# Fitting a minibinder to UPF0201 protein HYG87_01205

The site on UPF0201 protein HYG87_01205, from Methanobacterium, posed a problem of mixed chemistry. Its helices and loops placed nonpolar side chains beside charged and polar groups, so a binder had to cover greasy surface without leaving buried polar atoms unpaired.

Target sequence: MQCSLKVYTRVNPTEDPEKVKKAITNIFKPGEMEIGSSNITLHAGIDSLLKLKEDLEQRKIRSCARSVMKVQGNKISFMLSKQAALVDVVNLLESDSPLGELEVEITTSDVEGLLNWLAPDIEDDY

Starting minibinder, 66 residues: SKRKRRELRKLYRQVLKDDPELDGKFKSKKEKEKYIEDIIDIVMKQPPKSNSQYRQDFKLALMFYN

Predicted starting complex, target first:
Amino acid sequence: MQCSLKVYTRVNPTEDPEKVKKAITNIFKPGEMEIGSSNITLHAGIDSLLKLKEDLEQRKIRSCARSVMKVQGNKISFMLSKQAALVDVVNLLESDSPLGELEVEITTSDVEGLLNWLAPDIEDDY
Amino acid sequence: SKRKRRELRKLYRQVLKDDPELDGKFKSKKEKEKYIEDIIDIVMKQPPKSNSQYRQDFKLALMFYN
Repeated sequence: MQCSLKVYTRVNPTEDPEKVKKAITNIFKPGEMEIGSSNITLHAGIDSLLKLKEDLEQRKIRSCARSVMKVQGNKISFMLSKQAALVDVVNLLESDSPLGELEVEITTSDVEGLLNWLAPDIEDDY
Repeated sequence: SKRKRRELRKLYRQVLKDDPELDGKFKSKKEKEKYIEDIIDIVMKQPPKSNSQYRQDFKLALMFYN
């Protein structure tokens, strides 16, 4: 299964860029990082989603995650709390955070396959 | 508004006064006041919140300070 992962976040003037980078890498394995003056963008593939998949399973939040993940065409989008990510906690947001969030976008030709791999709903499968 | 900024300064200064661990993150009063003003600039662009929410957001924001 193949996908293109993009993780984007702002680096506010009040924030240490190394800590913002740590928040990303706590949840997503390193890929190609673009570190700008006021933002950081990670570009990666499916291997960078393995940690997120394990975190969603371990915290038993896969049904909740599926309900907040937005599907539009061949893209899956959601937001994570940057503060939670800094302490290695996955917290999916339903709305913008005052001091920024991790914006996650996954592009794939098989959206249903990726969703079922990333956040399977065991109850639906019987 | 000038009144809102003054209230937020007082709020954030009190958070630091009440928590020496958080206050200790700053090397000088100048750094502390600059940080507070920078946070206020960000927060003033958002919808109004309760004082309790402002305090919690400020404490969480300090997790990303040097």

All structures and binding effects here were computed estimates awaiting experimental confirmation. Each candidate was built from, and compared with, the best design so far, called the template.

## 1. K49H, L60I and F64G

Carrying K49H, L60I and F64G, the modelled complex appeared far less stable than the template. Binder Phe64, in helix 4, had nestled among target Glu15, Lys19, Val20, Ala23, Lys82, Gln83 and Leu86, while binder Lys49 and Leu60 only grazed the surface. No reliable pose emerged. Removing the ring was a plausible cause, though not an isolated one.

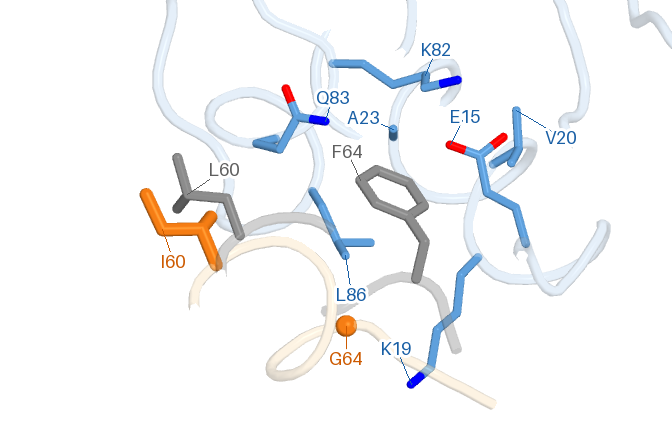
F64G and L60I overlaid on the template's pose near target Lys19 and Gln83, with old side chains gray, new ones orange and target residues blue. In every panel, a dashed line is a polar contact in that particular model; the text counts only contacts that most of the models share.

## 2. Y35K and F64M

Incorporating Y35K and F64M was predicted to reduce affinity sharply. Binder Tyr35, in helix 3, had rested against target Thr14. Both replacements exchanged rings for flexible chains, perhaps sacrificing shape complementarity, but the new pose was too uncertain to interpret.

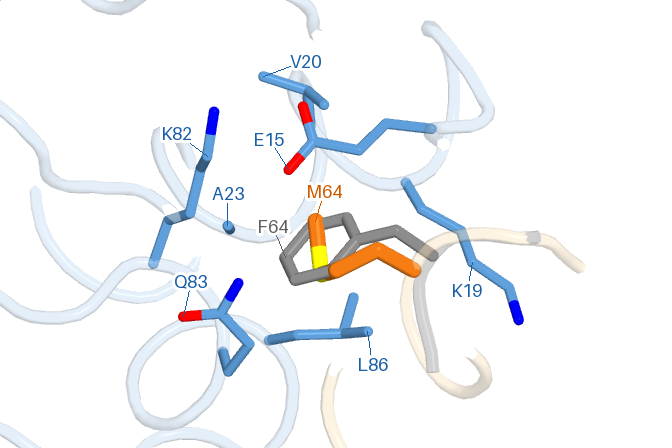
F64M with target Val20, Ala23 and Leu86.

## 3. F64K and Y65M

Given F64K and Y65M, the binder was expected to bind far worse. Its loop residue Tyr65 had hydrogen-bonded to target Lys19 through backbone atoms, which methionine also has. Suspicion therefore fell on the new lysine, a positive charge near target Lys19 and Lys82, although no dependable pose could confirm this.

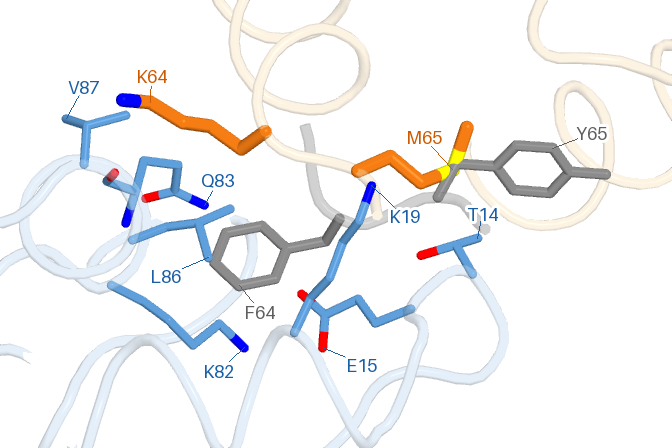
F64K and Y65M overlaid on the template's pose near target Lys19, Lys82 and Leu86.

## 4. Y35F and F64Y

Here Y35F and F64Y were examined, and predicted binding was diminished. Binder Phe35 still touched target Thr14. Binder Tyr64 gained a hydrogen bond to the backbone of target Lys82 but lost contact with target Gln83. The bond may not have repaid the cost of burying a hydroxyl.

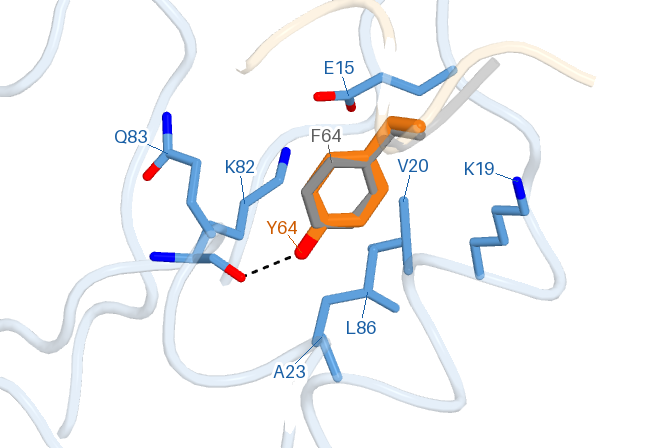
F64Y among target Lys19, Lys82 and Gln83.

## 5. M63W and Y65R

Note on M63W and Y65R: computed binding went down steeply. Both positions kept their backbone hydrogen bonds to target Lys19. However, binder Met63 in helix 4 had lain against target Gln83 and Leu86, and tryptophan retained only the glutamine contact. A poorly fitting indole, or arginine's added charge, could have been responsible.

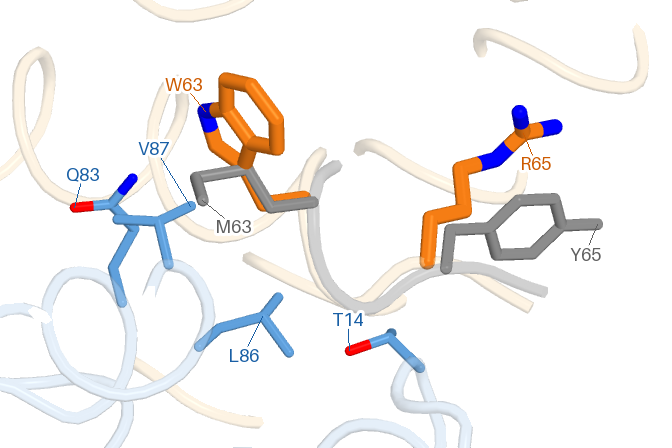
M63W and Y65R with target Thr14, Gln83 and Leu86.

## 6. A61E

Model output for A61E: improved binding, making this the new template. Binder Ala61, in helix 4, had touched only target Leu99. Glutamate kept that contact, reached target Glu15 and hydrogen-bonded to target Thr14, while binder Leu60 settled against target Gln83. These gains apparently outweighed repulsion between the neighbouring carboxylates.

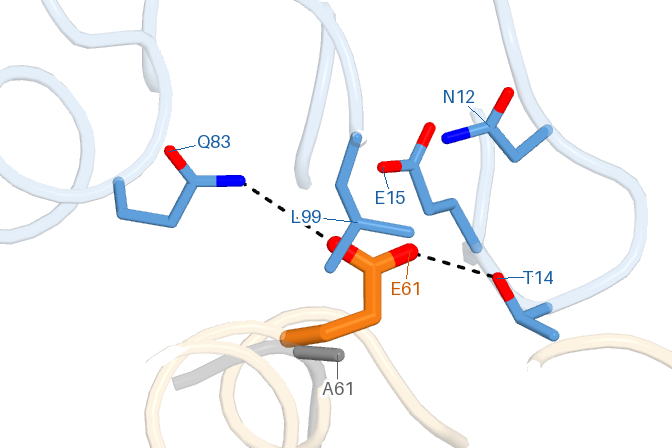
A61E beside target Thr14, Glu15 and Leu99.

## 7. L60T and M63H

With L60T and M63H, the modelled complex appeared less stable than the template. Binder Thr60 still met target Gln83, but binder His63 lost methionine's contacts with target Gln83 and Leu86, keeping only the backbone hydrogen bond. A rigid, polar ring probably suited this patch less well than a pliable thioether.

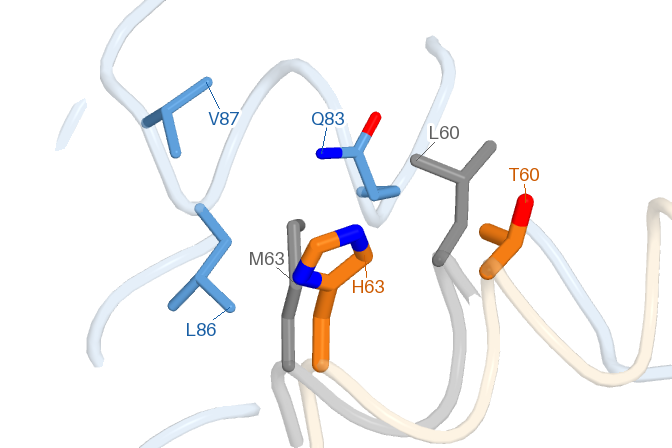
M63H and L60T near target Gln83, Leu86 and Val87.

## 8. I39T and M63Q

Incorporating I39T and M63Q was predicted to reduce affinity. In binder helix 3, Thr39 scarcely reached target Thr14, against which isoleucine had rested. Binder Gln63, despite resembling methionine in length, lost target Gln83 and Leu86. Reduced nonpolar contact at either position could have explained the decline.

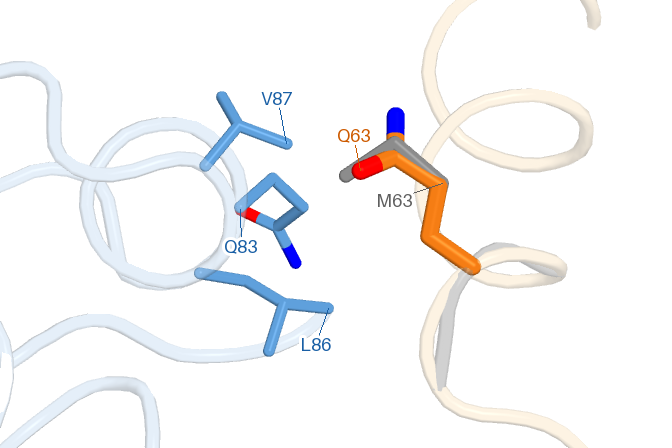
M63Q near target Gln83, Leu86 and Val87.

## 9. E61K and F64M

Given E61K and F64M, the binder was expected to bind far worse, and it could not be placed reliably. Lysine might have complemented target Glu15, but it removed the carboxylate that bonded to target Thr14. Simultaneous loss of the binder's Phe64 ring obscured the effect of reversing the charge.

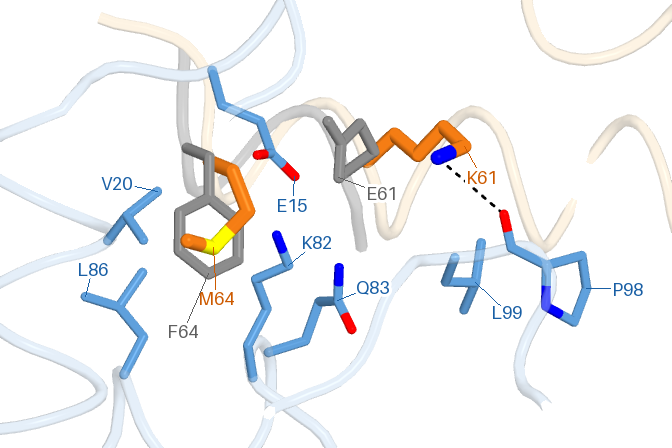
F64M and E61K with target Glu15, Leu86 and Leu99.

## 10. F64Y and N66Q

Here F64Y and N66Q were examined, and predicted binding was greatly diminished. Binder Tyr64 kept phenylalanine's partners and again bonded to the backbone of target Lys82. The binder's terminal Gln66, like asparagine, only brushed target Asp16 and Lys19. The contacts did not explain so large a loss.

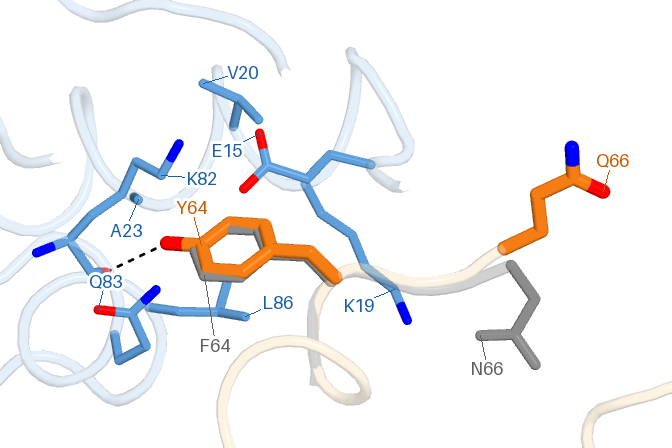
F64Y and N66Q with target Lys19, Lys82 and Leu86.

## 11. E61W and F64V

Note on E61W and F64V: computed binding fell heavily, leaving no trustworthy pose. Tryptophan put bulk where glutamate had bonded to target Thr14, and short, branched valine probably could not fill the space between target Lys19 and Leu86. Either might have been damaging.

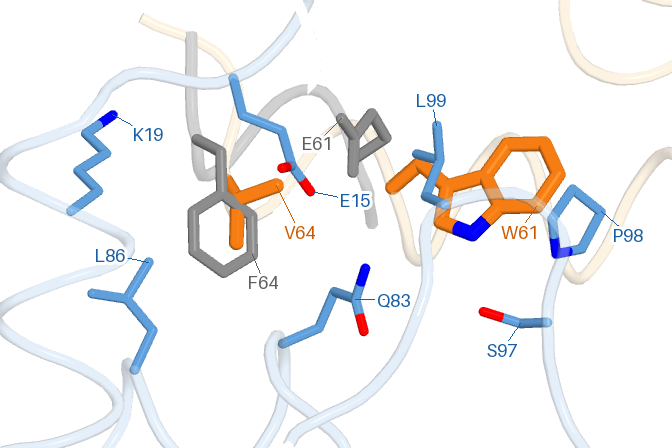
F64V and E61W with target Lys19, Leu86 and Leu99.

## 12. Y35W and D57E

Model output for Y35W and D57E: improved binding, so both were carried forward. Binder Trp35 stayed against target Thr14 and added a hydrogen bond to its backbone, presumably through the indole NH. In helix 4, binder Glu57 leaned on target Pro98, which the shorter aspartate had only skimmed in the template. Binder Gln46 also bonded to that proline's backbone. The two replacements' contributions could not be separated.

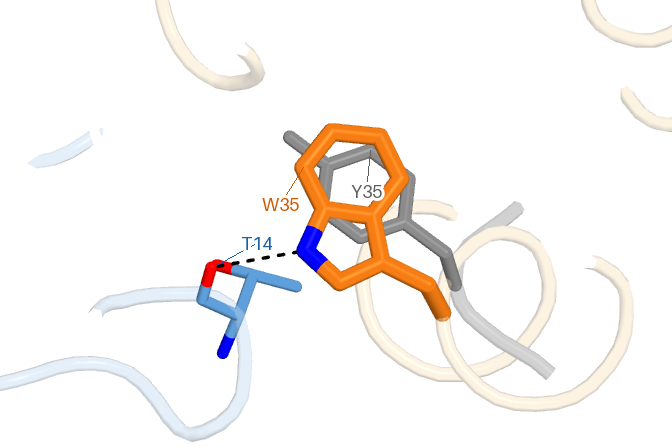
Y35W beside target Thr14.

## 13. Y12F and E57V

Carrying Y12F and E57V, the modelled complex appeared more stable, and this candidate became the template. Binder position 12, in helix 1, made no lasting target contact either way. Valine moved position 57's contact from target Pro98 to Leu99, a reasonable hydrophobic pairing. Binder Glu61 gained a hydrogen bond to target Asn12 while binder Gln46 lost its own, so the contacts gave no simple explanation.

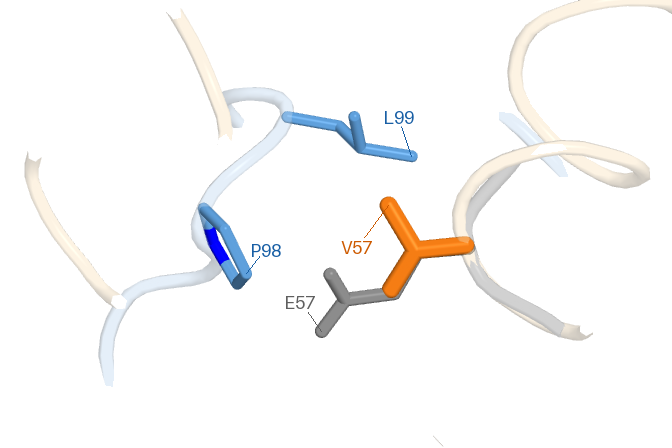
E57V beside target Pro98 and Leu99.

## 14. D38N and F64L

Incorporating D38N and F64L was predicted to leave affinity about the same, and the template was retained. Binder Leu64 lost target Val20 and Ala23 but kept the ring's other partners, while binder Asn38 in helix 3 closed on target Pro13. Leucine seemed a workable hydrophobic substitute, although D38N might have masked a cost.

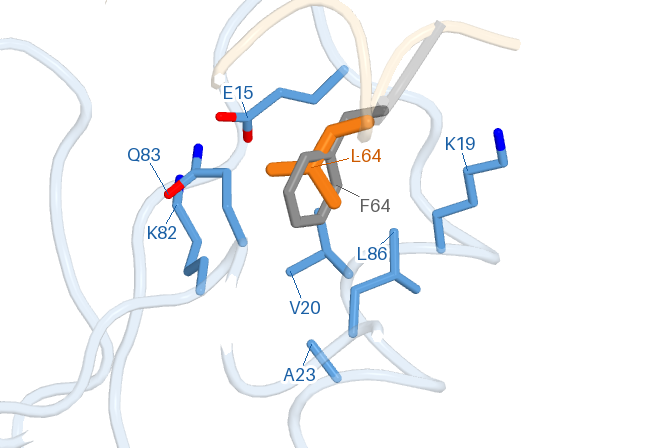
F64L among target Val20, Ala23 and Leu86.

## 15. V57A

Given V57A alone, the binder was expected to bind worse. Alanine touched both target Pro98 and Leu99, but binder Glu61 lost its bond to target Asn12 and binder Phe64 lost target Ala23, even as helix 3 gained contacts. The smaller side chain may have let the interface settle less favorably.

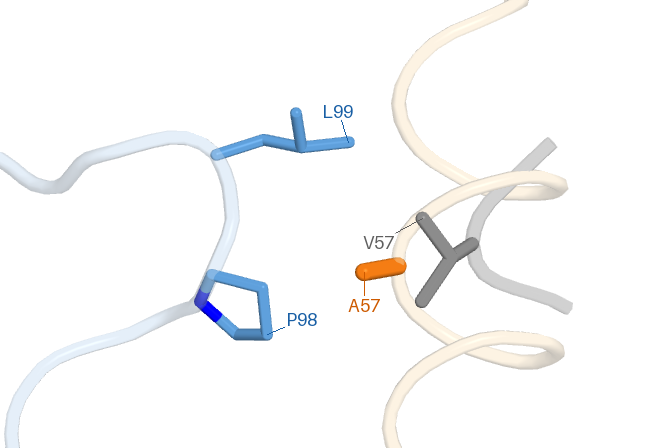
V57A beside target Pro98 and Leu99.

## 16. I42L, E61Q and F64Y

Here I42L, E61Q and F64Y were examined, and predicted binding was greatly diminished. In helix 3, binder Leu42 traded target Thr14 for Leu99. Binder Gln61 replaced repulsion from target Glu15 with a hydrogen bond but lost the bond to target Asn12. Binder Tyr64 again bonded to target Lys82's backbone, and its recurrence in weaker candidates made it a suspect.

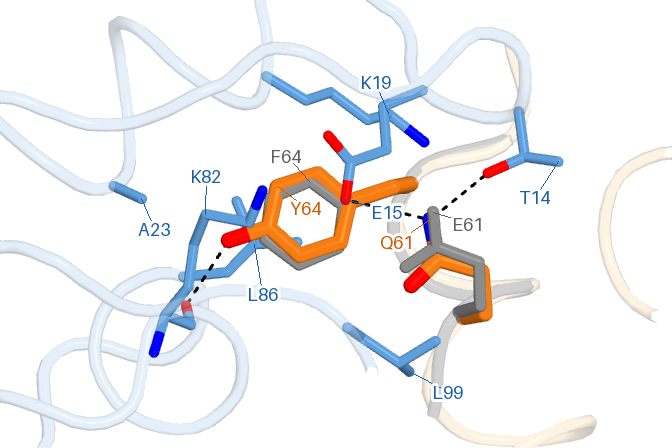
F64Y and E61Q with target Thr14, Glu15 and Lys82.

## 17. D38L, I39F and V57E

Note on D38L, I39F and V57E: computed binding went up, and all were kept. Binder Leu38 covered target Pro13 and binder Phe39 reached target Leu99, where their predecessors had made only glancing contacts. Binder Glu57 met target Pro98 and Leu99, and binder Gln46 regained its hydrogen bond. Broader nonpolar coverage plausibly helped, so the result did not establish glutamate as superior to valine.

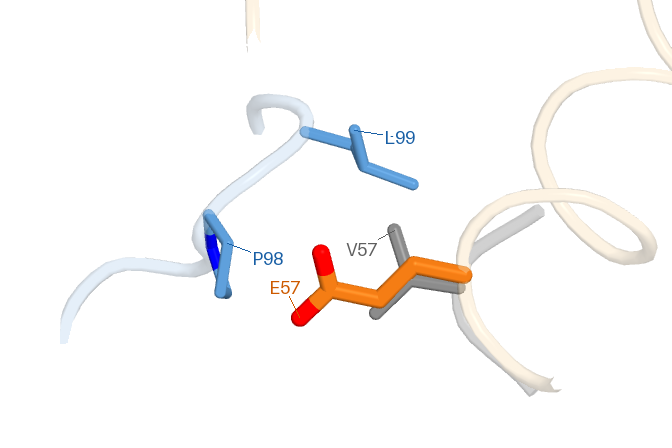
V57E beside target Pro98 and Leu99.

## The resulting design and the target's preferences

Candidate 17 was the best overall and was predicted to bind far better than the start. It carried Y12F, Y35W, D38L, I39F, D57E and A61E.

Final sequence: SKRKRRELRKLFRQVLKDDPELDGKFKSKKEKEKWIELFIDIVMKQPPKSNSQYRQEFKLELMFYN

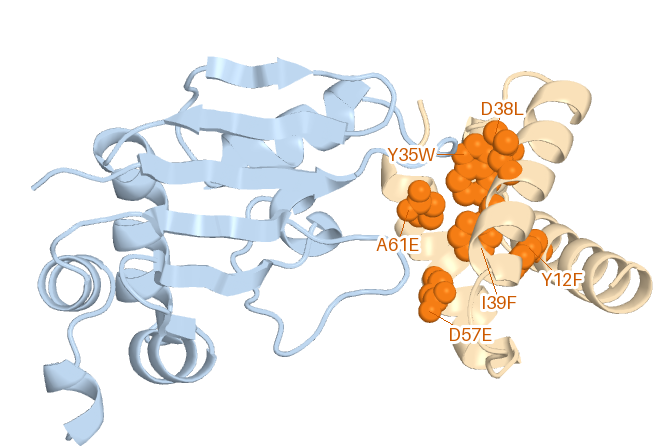
The final complex, with the target pale blue, the binder pale orange and side chains differing from the start as orange spheres.

Against the target's helices, the predictions favored hydrophobic binder residues: Phe64 between target Lys19 and Leu86, flexible Met63 on target Leu86, and Leu60 on target Gln83. The backbone of binder residues 63 to 65 supplied hydrogen bonds to target Asp16 and Lys19.

Along the target's loops, they favored hydrogen bonding to Thr14 from binder Trp35 and Glu61, with nonpolar cover nearby from binder Leu38, Phe39 and Ile42. Target Pro98 and Leu99 accommodated glutamate or valine at binder position 57, with binder Gln46 bonding alongside the glutamate.

The predictions argued against alanine at binder position 57 and, less directly because other replacements accompanied them, against tryptophan, histidine or glutamine at 63 and glycine, valine, methionine, lysine or tyrosine at 64. Leucine was the only substitute tried for Phe64 that appeared tolerated.